# Side-chain swaps in a minibinder for a HesB/YadR/YfhF-family protein

The target is a HesB/YadR/YfhF-family protein from Micrococcales.

Target sequence: MLTLTENARTTVQDLHAQAGLPESGGLRIAVSPSQPGGLDLALVAEPAPGDAVLEAGSTKVFLEETASQVLADQELDADPAQAQTSFTVSPKG

Starting binder: SSAAMLDFFAALRRLYARAQRAESDEEIDEVERELDEVAREYKELVRDDPRARRMIENAVRIFKLLLRVLKERRRRQ

A model of the two together, with the target as the first chain:
Amino acid sequence: MLTLTENARTTVQDLHAQAGLPESGGLRIAVSPSQPGGLDLALVAEPAPGDAVLEAGSTKVFLEETASQVLADQELDADPAQAQTSFTVSPKG
Amino acid sequence: SSAAMLDFFAALRRLYARAQRAESDEEIDEVERELDEVAREYKELVRDDPRARRMIENAVRIFKLLLRVLKERRRRQ
Repeated sequence: MLTLTENARTTVQDLHAQAGLPESGGLRIAVSPSQPGGLDLALVAEPAPGDAVLEAGSTKVFLEETASQVLADQELDADPAQAQTSFTVSPKG
Repeated sequence: SSAAMLDFFAALRRLYARAQRAESDEEIDEVERELDEVAREYKELVRDDPRARRMIENAVRIFKLLLRVLKERRRRQ
């Protein structure tokens, strides 16, 4: 299962609050059909049917079925200091 | 350059379509070998652009994970 660093968890929590999402909302991650090897990230009010749901403190991360499998042994990180929010994916240590 | 990166992702889209149509593990292995060749070519084209090189490397790593998922799904069907 995908894991989040503390920075990623904090960043997703901040994005959730800034977007004013309902409690059922969170960050959704899917594989990109237009850029294979890329991921689509979106803030959503609720998971899509079949999404895997990860708890990230006061918010959630939703994984589209293929993304859930692709990211099973990966770690999501973020650098909140950048002017534009940036998420990265790397193997678990 | 942005033109090289657009071409790179166009090549990846074609490789992904082939992998989705694959009828054997060997066909997916062929896609992976071609992915490596394409990556080498485009990394050379952008050799003076460290950010573009990192983008290529990251995309290749995720693409390979995607290929492994496609292999597993084929085996289960």

All structures and binding effects described here are computed predictions, and none has been measured.

## Valine in place of Ile62

What happens when the binder's Ile62, which rests against the target's Gly37 and Val89, is shortened by one carbon?

The variant ranks worse, so the starting sequence remains the working design, the best so far. Val62 meets the target's Val31 and Gly38 instead, and contacts along the binder's first helix rearrange. Isoleucine's extra reach probably helps it span loop and strand.

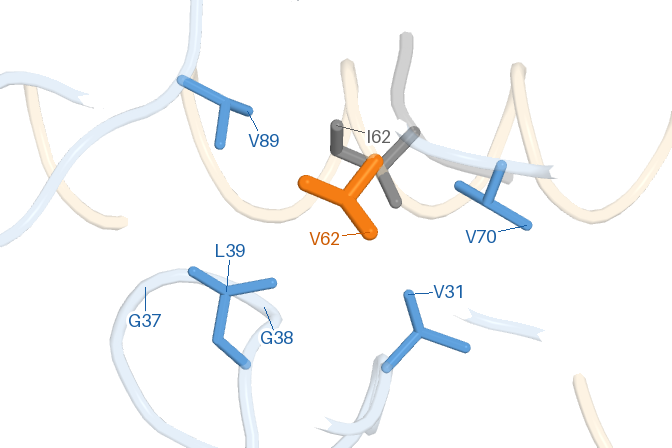
Valine in place of Ile62 near the target's Gly37, Gly38 and Val89, with the old side chain gray, the new one orange and target residues blue. Throughout, dashed lines are the polar contacts of just the one model drawn; the text follows the consensus of the predictions, so the two can differ.

## Lysine in place of Leu12, tryptophan in place of Leu65

Binder Leu12 grazes the target's Pro36, while Leu65 lies against its Val70 and Gln74. How do a charge and a large ring fare here?

The calculation strongly disfavors the pair and finds no reliable binding arrangement. Tryptophan may crowd the target's helix, but lysine could also be responsible.

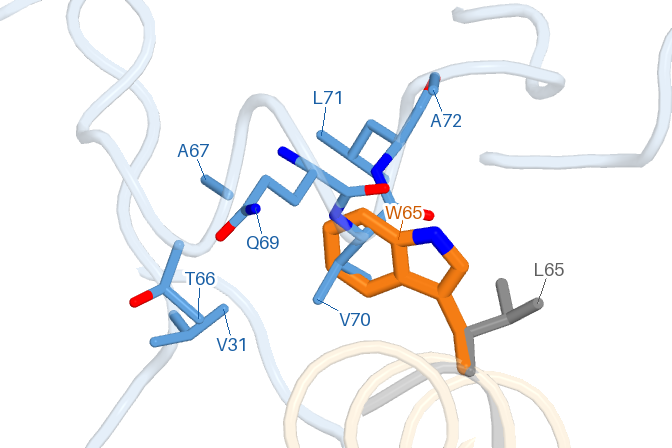
Tryptophan in place of Leu65, overlaid on the earlier design's pose, near target Thr66, Gln69 and Val70.

## Glutamine in place of Arg13, tyrosine in place of Arg61, methionine in place of Arg73

Binder Arg13 touches target Ser34 and Pro36 and hydrogen-bonds to the Ser34 backbone. Arg61 bonds to target Gln74 and the Val89 backbone, and Arg73 to target Thr66 and Gln69. What follows from replacing all three?

This variant ranks far worse, and its position on the target is uncertain. Losing several hydrogen-bond donors at once is a plausible cause, though no single swap can be blamed.

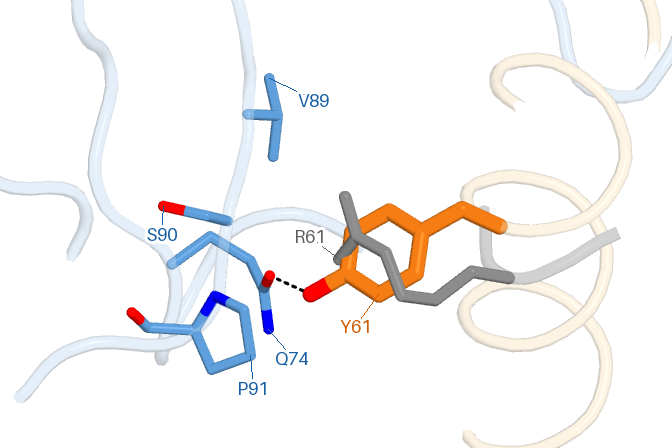
Tyrosine in place of Arg61, with target Gln74, Val89, Ser90 and Pro91.

## Phenylalanine in place of Leu12 and Leu65, glutamine in place of Arg73

On the binder, Leu12 brushes target Pro36, Leu65 covers target Val70 and Gln74, and Arg73 bonds to target Thr66 and Gln69. How do two rings and a shorter polar group compare?

They are far inferior by the score, with no dependable model of the complex. Two of the swaps face the target's helix, so extra bulk or lost reach there may contribute.

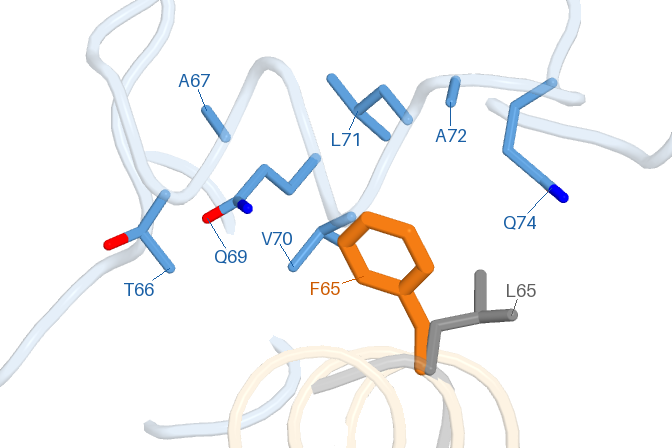
Phenylalanine in place of Leu65, overlaid on the earlier design's pose, near target Gln69, Val70 and Gln74.

## Isoleucine in place of Arg13

Binder Arg13 lies along the target's Ser34 and Pro36 and bonds to the Ser34 backbone. What does a purely nonpolar side chain do there?

The swap is predicted to be harmful. Ile13 touches both residues but cannot form the hydrogen bond, which suggests that nonpolar contact alone does not replace a long, charged side chain beside this loop.

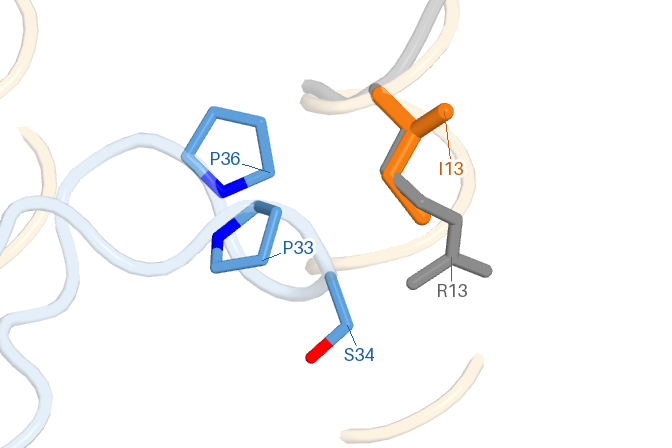
Isoleucine in place of Arg13, beside target Pro33, Ser34 and Pro36.

## Valine in place of Ile56, arginine in place of Ala59

Binder Ile56 has no lasting contact with the target, and Ala59 sits against target Gly37. What comes of shrinking one and lengthening the other?

The variant ranks better and becomes the working design. Arg59 reaches the target's Gly38 as well as Gly37, while Val56 stays out of contact. Glycines leave the backbone exposed for a long side chain to lie along, so arginine is the likelier contributor, although neither swap is tested alone.

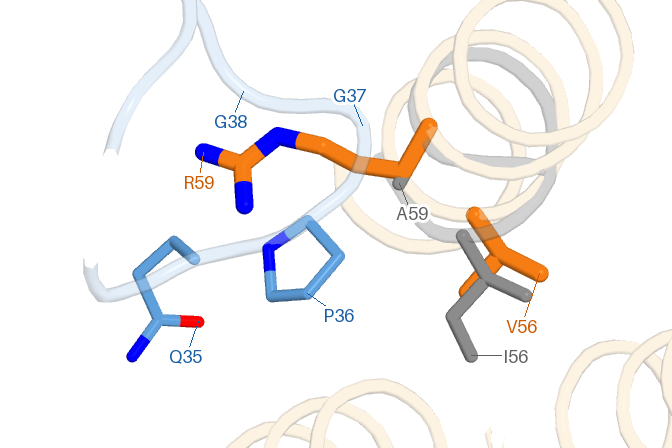
Arginine in place of Ala59 and valine in place of Ile56, with the target loop from Gln35 to Gly38.

## Serine in place of Phe63

How does the design respond when binder Phe63, which leans on the target's Pro36, becomes small and polar?

The calculation disfavors the swap. Ser63 gains a hydrogen bond to the target's Gly37 backbone but gives up the proline contact. Nonpolar cover for Pro36 seems worth more than this bond.

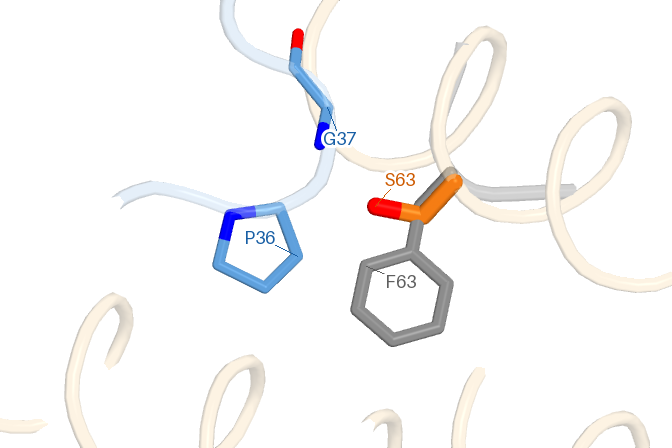
Serine in place of Phe63, next to target Pro36 and Gly37.

## Tyrosine in place of Arg73, histidine in place of Arg76

Binder Arg73 touches target Thr66 and hydrogen-bonds to both it and Gln69, whereas Arg76 makes no regular contact. What is the effect of rings at both positions?

The result ranks far worse. Neither new residue keeps in touch with the target. The lost Arg73 contacts are the likeliest explanation, since a stiff ring cannot readily follow arginine's path, but the second swap may contribute.

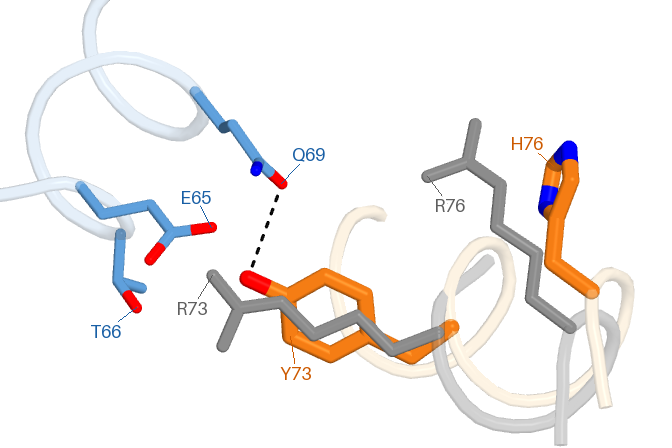
Tyrosine in place of Arg73 and histidine in place of Arg76, with target Glu65, Thr66 and Gln69.

## Tyrosine in place of Phe9, methionine in place of Leu65, lysine in place of Leu66

Binder Phe9 meets the target's Gln35. Leu65 and Leu66 both contact its Val70, and Leu65 also reaches Gln74. How does this combination fare?

It is predicted to be very harmful, and the binder cannot be placed with confidence. A lysine charge against nonpolar Val70 is a reasonable suspect, though its effect is not isolated.

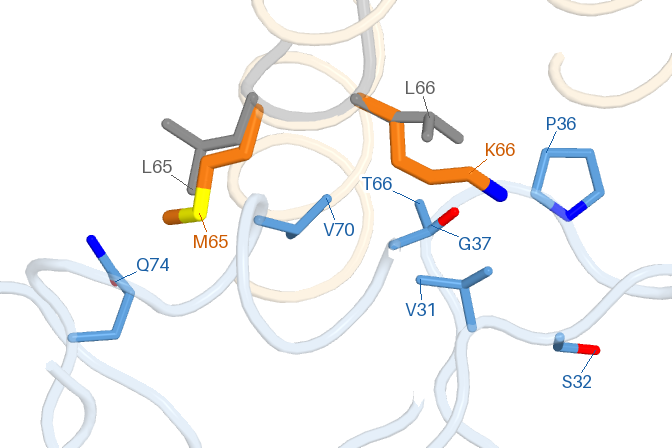
Lysine in place of Leu66 and methionine in place of Leu65, near target Thr66, Val70 and Gln74.

## Tyrosine in place of Arg13, serine in place of Arg61, asparagine in place of Ile62

In the working design, Arg13 touches target Ser34 and Pro36, and Ile62 touches target Gly37. Binder Arg61 bonds to target Gln74 and the Val89 backbone and rests on Pro91. What happens when all three change?

By the score, the variant is far inferior, and no trustworthy pose emerges. Serine may be too short to reach the target's strands, and asparagine too polar for isoleucine's place; their shares are unknown.

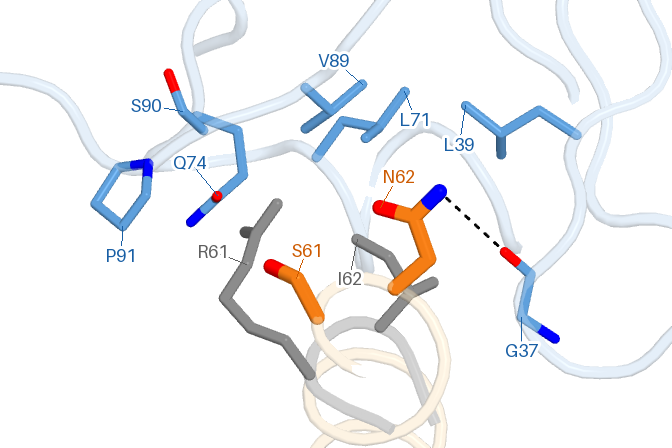
Asparagine in place of Ile62 and serine in place of Arg61, near target Gly37, Gln74, Val89 and Pro91.

## Tyrosine in place of Phe9, glutamine in place of Arg13 and Arg76

Binder Phe9 contacts target Gln35, Arg13 contacts target Ser34 and Pro36, and Arg76 has no consistent partner. What do an added hydroxyl and two neutral amides bring?

Together they rank worse. Gln13 bonds to the target's Ser34 backbone and touches Pro36, but neither Tyr9 nor Gln76 holds a contact. The bond to Ser34 is apparently not enough to offset the other changes.

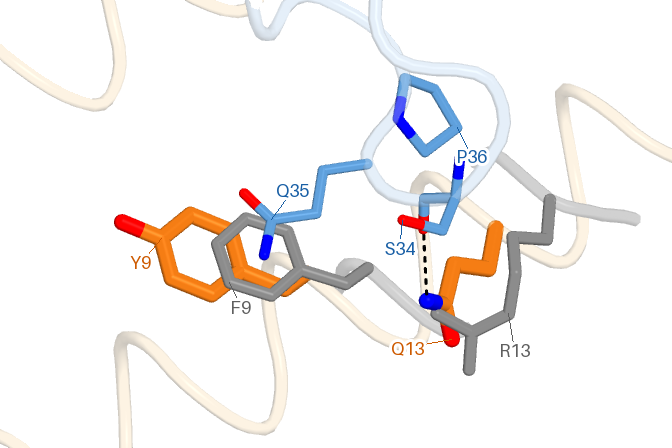
Glutamine in place of Arg13 and tyrosine in place of Phe9, with target Ser34, Gln35 and Pro36.

## Glutamine in place of Asn58, leucine in place of Phe63, glutamine in place of Arg76

Of these binder residues, only Phe63 steadily touches the target, at Pro36. How does the design fare with the three swaps?

The calculation favors this variant, and all three carry into the working design. Leu63 keeps the proline contact, Gln58 lightly brushes target Gly37, Thr88 and Val89, and Gln76 stays clear. Binder Ile62 also regains contact with target Val89. A closer fit against the strand may explain the gain, which belongs to the set as a whole.

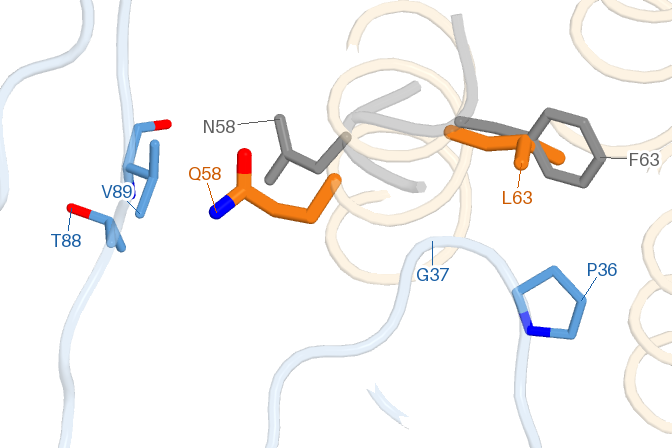
Leucine in place of Phe63 and glutamine in place of Asn58, with target Pro36, Gly37, Thr88 and Val89.

## Tyrosine in place of Leu65

Binder Leu65 nestles against the target's Val70 and Gln74. What does an aromatic ring do here on its own?

The variant ranks far worse. Tyr65 keeps only the Val70 contact, and the binder shifts: its Arg59 loses a hydrogen bond to target Gln35, its Ile62 leaves Val89, and its Val69 leaves Gln69. The ring is probably too bulky, a reading consistent with the earlier tryptophan and phenylalanine variants.

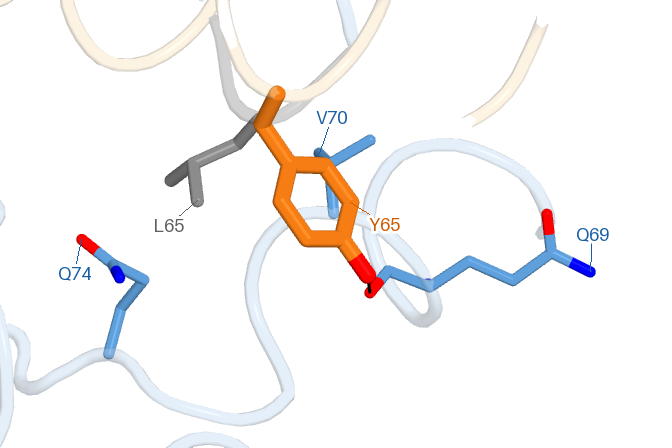
Tyrosine in place of Leu65, beside target Gln69, Val70 and Gln74.

## Glutamine in place of Arg13, asparagine in place of Ile62, valine in place of Leu63

Binder Arg13 and Leu63 both touch the target's Pro36, and Ile62 spans its Gly37 and Val89. What results from two amides and a shorter nonpolar group?

The calculation strongly disfavors them. The Pro36 contacts survive, and Gln13 and Asn62 bond to the target backbone at Ser34 and Gly37, respectively. However, Asn62 misses Val89, and binder Arg73 no longer rests against target Thr66. The new bonds seem a poor trade for the lost packing.

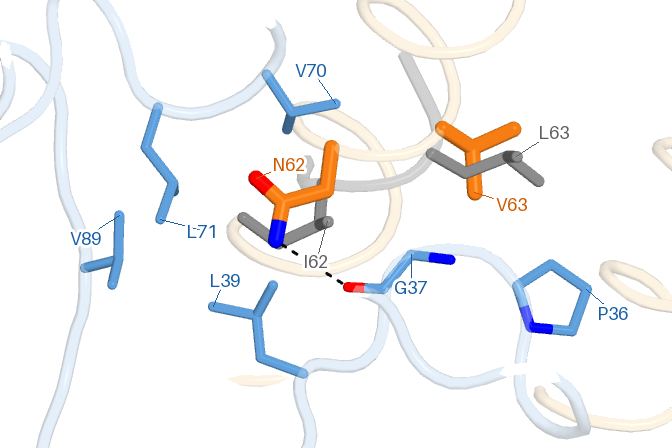
Asparagine in place of Ile62 and valine in place of Leu63, near target Pro36, Gly37 and Val89.

## Phenylalanine in place of Leu12

Binder Leu12 only skims the target's Pro36. What difference does a larger side chain make?

This swap is predicted to be harmful. Phe12 skims the proline just as lightly, so the contacts do not explain the result.

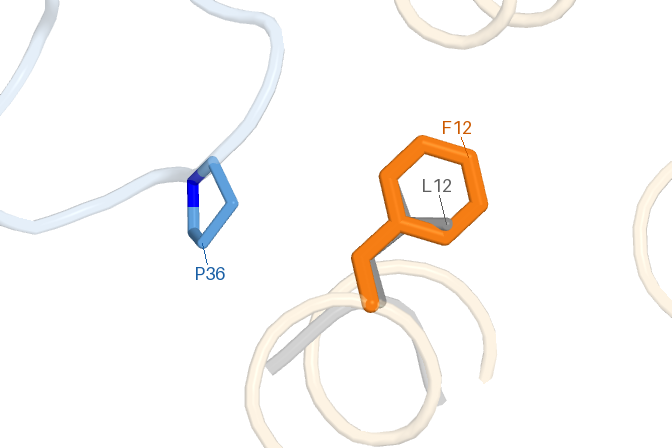
Phenylalanine in place of Leu12, with target Pro36.

## Histidine in place of Arg61

At this stage, binder Arg61 hydrogen-bonds to the backbone of the target's Val89. How does a compact polar ring compare?

Histidine is superior by the score and joins the working design. It bonds to target Gln74 and lies against Val89 and Pro91, while binder Gln58 settles onto target Thr88. The ring probably suits this site by offering both a flat packing surface and a hydrogen-bonding nitrogen.

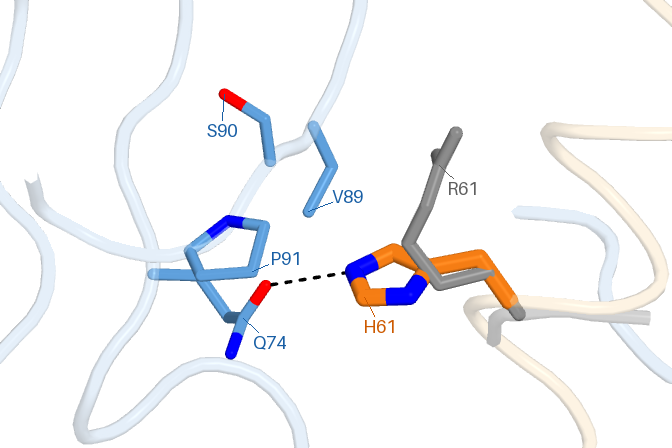
Histidine in place of Arg61, among target Gln74, Val89, Ser90 and Pro91.

## Methionine in place of Leu12, tyrosine in place of Arg59, arginine in place of Val69

Binder Leu12 grazes target Pro36, and Arg59 bonds to target Gln35 while covering Gly37 and Gly38. Binder Val69 meets target Gln69 and Val70. What is the net effect of changing them?

The variant ranks about the same, so the working design stands. Met12 brushes the target loop, Tyr59 lies along Gln35, Gly37 and Gly38, and Arg69 bonds to Gln69 while touching Thr66 and Val70. Binder Phe9 and Arg13 gain bonds to target Gln35. Meanwhile, binder Leu63 loses Pro36, Leu66 loses Val70, and Arg73 loses its bond to Thr66. Gains and losses appear to cancel.

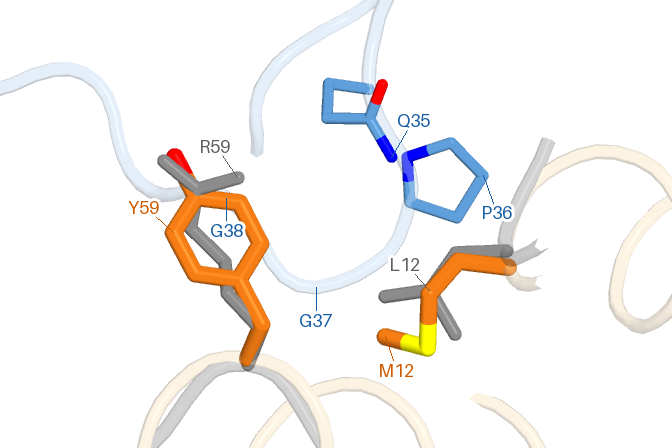
Tyrosine in place of Arg59 and methionine in place of Leu12, along the target loop from Gln35 to Gly38.

## Tyrosine in place of Phe9, glutamate in place of Gln20

Neither of these binder residues now holds a contact with the target. What do a hydroxyl and a negative charge change?

The pair is predicted to be harmless but brings no clear gain, and it is not kept. Tyr9 just reaches target Gln35 and Glu20 stays out of contact, so both probably lie too far out to matter much.

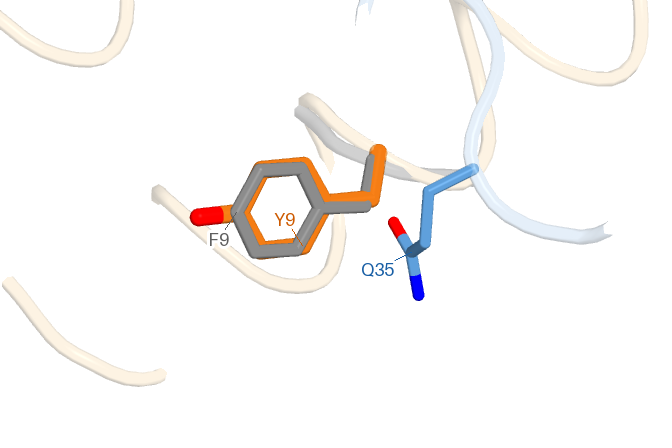
Tyrosine in place of Phe9, with target Gln35.

## What the predictions favor for this target

The best design overall is the variant that introduces His61, and it also carries Val56, Gln58, Arg59, Leu63 and Gln76. It ranks far better than the start, and its interface is predicted with confidence.

Final binder: SSAAMLDFFAALRRLYARAQRAESDEEIDEVERELDEVAREYKELVRDDPRARRMVEQRVHILKLLLRVLKERRRQQ

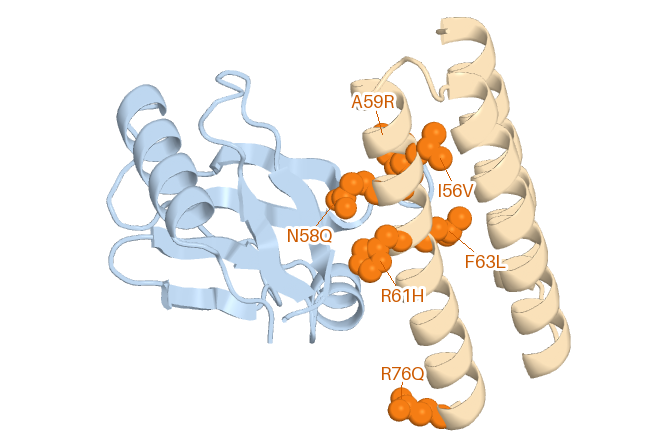
The whole final complex, with the target pale blue, the binder pale orange and side chains that differ from the start as orange spheres.

The binder's third helix carries most of the modelled interface. At the target's loop from Gln35 to Gly38, the predictions favor a nonpolar residue at binder position 63 against Pro36, which binder Arg13 and Tyr16 also touch. A long side chain at 59 covers the glycines, with arginine also bonding to Gln35.

At the target's strands, the predictions favor histidine at binder position 61, bonding to Gln74 and resting on Val89 and Pro91. Isoleucine at 62 spans target Gly37, Leu39 and Val89, and binder Gln58 lies on Thr88 and bonds to the Val89 backbone. At the target's helix, the favored design surrounds Val70 with aliphatic Leu65, Leu66 and Val69, and its Arg73 bonds to Thr66 and Gln69.

Single swaps argue against tyrosine at binder position 65, valine at 62, serine at 63, isoleucine at 13 and phenylalanine at 12. Combined swaps cast less certain doubt on other rings at 65, a charge at 66 and replacing Arg73. Above all, the predictions favor keeping close nonpolar packing over trading it for an extra hydrogen bond.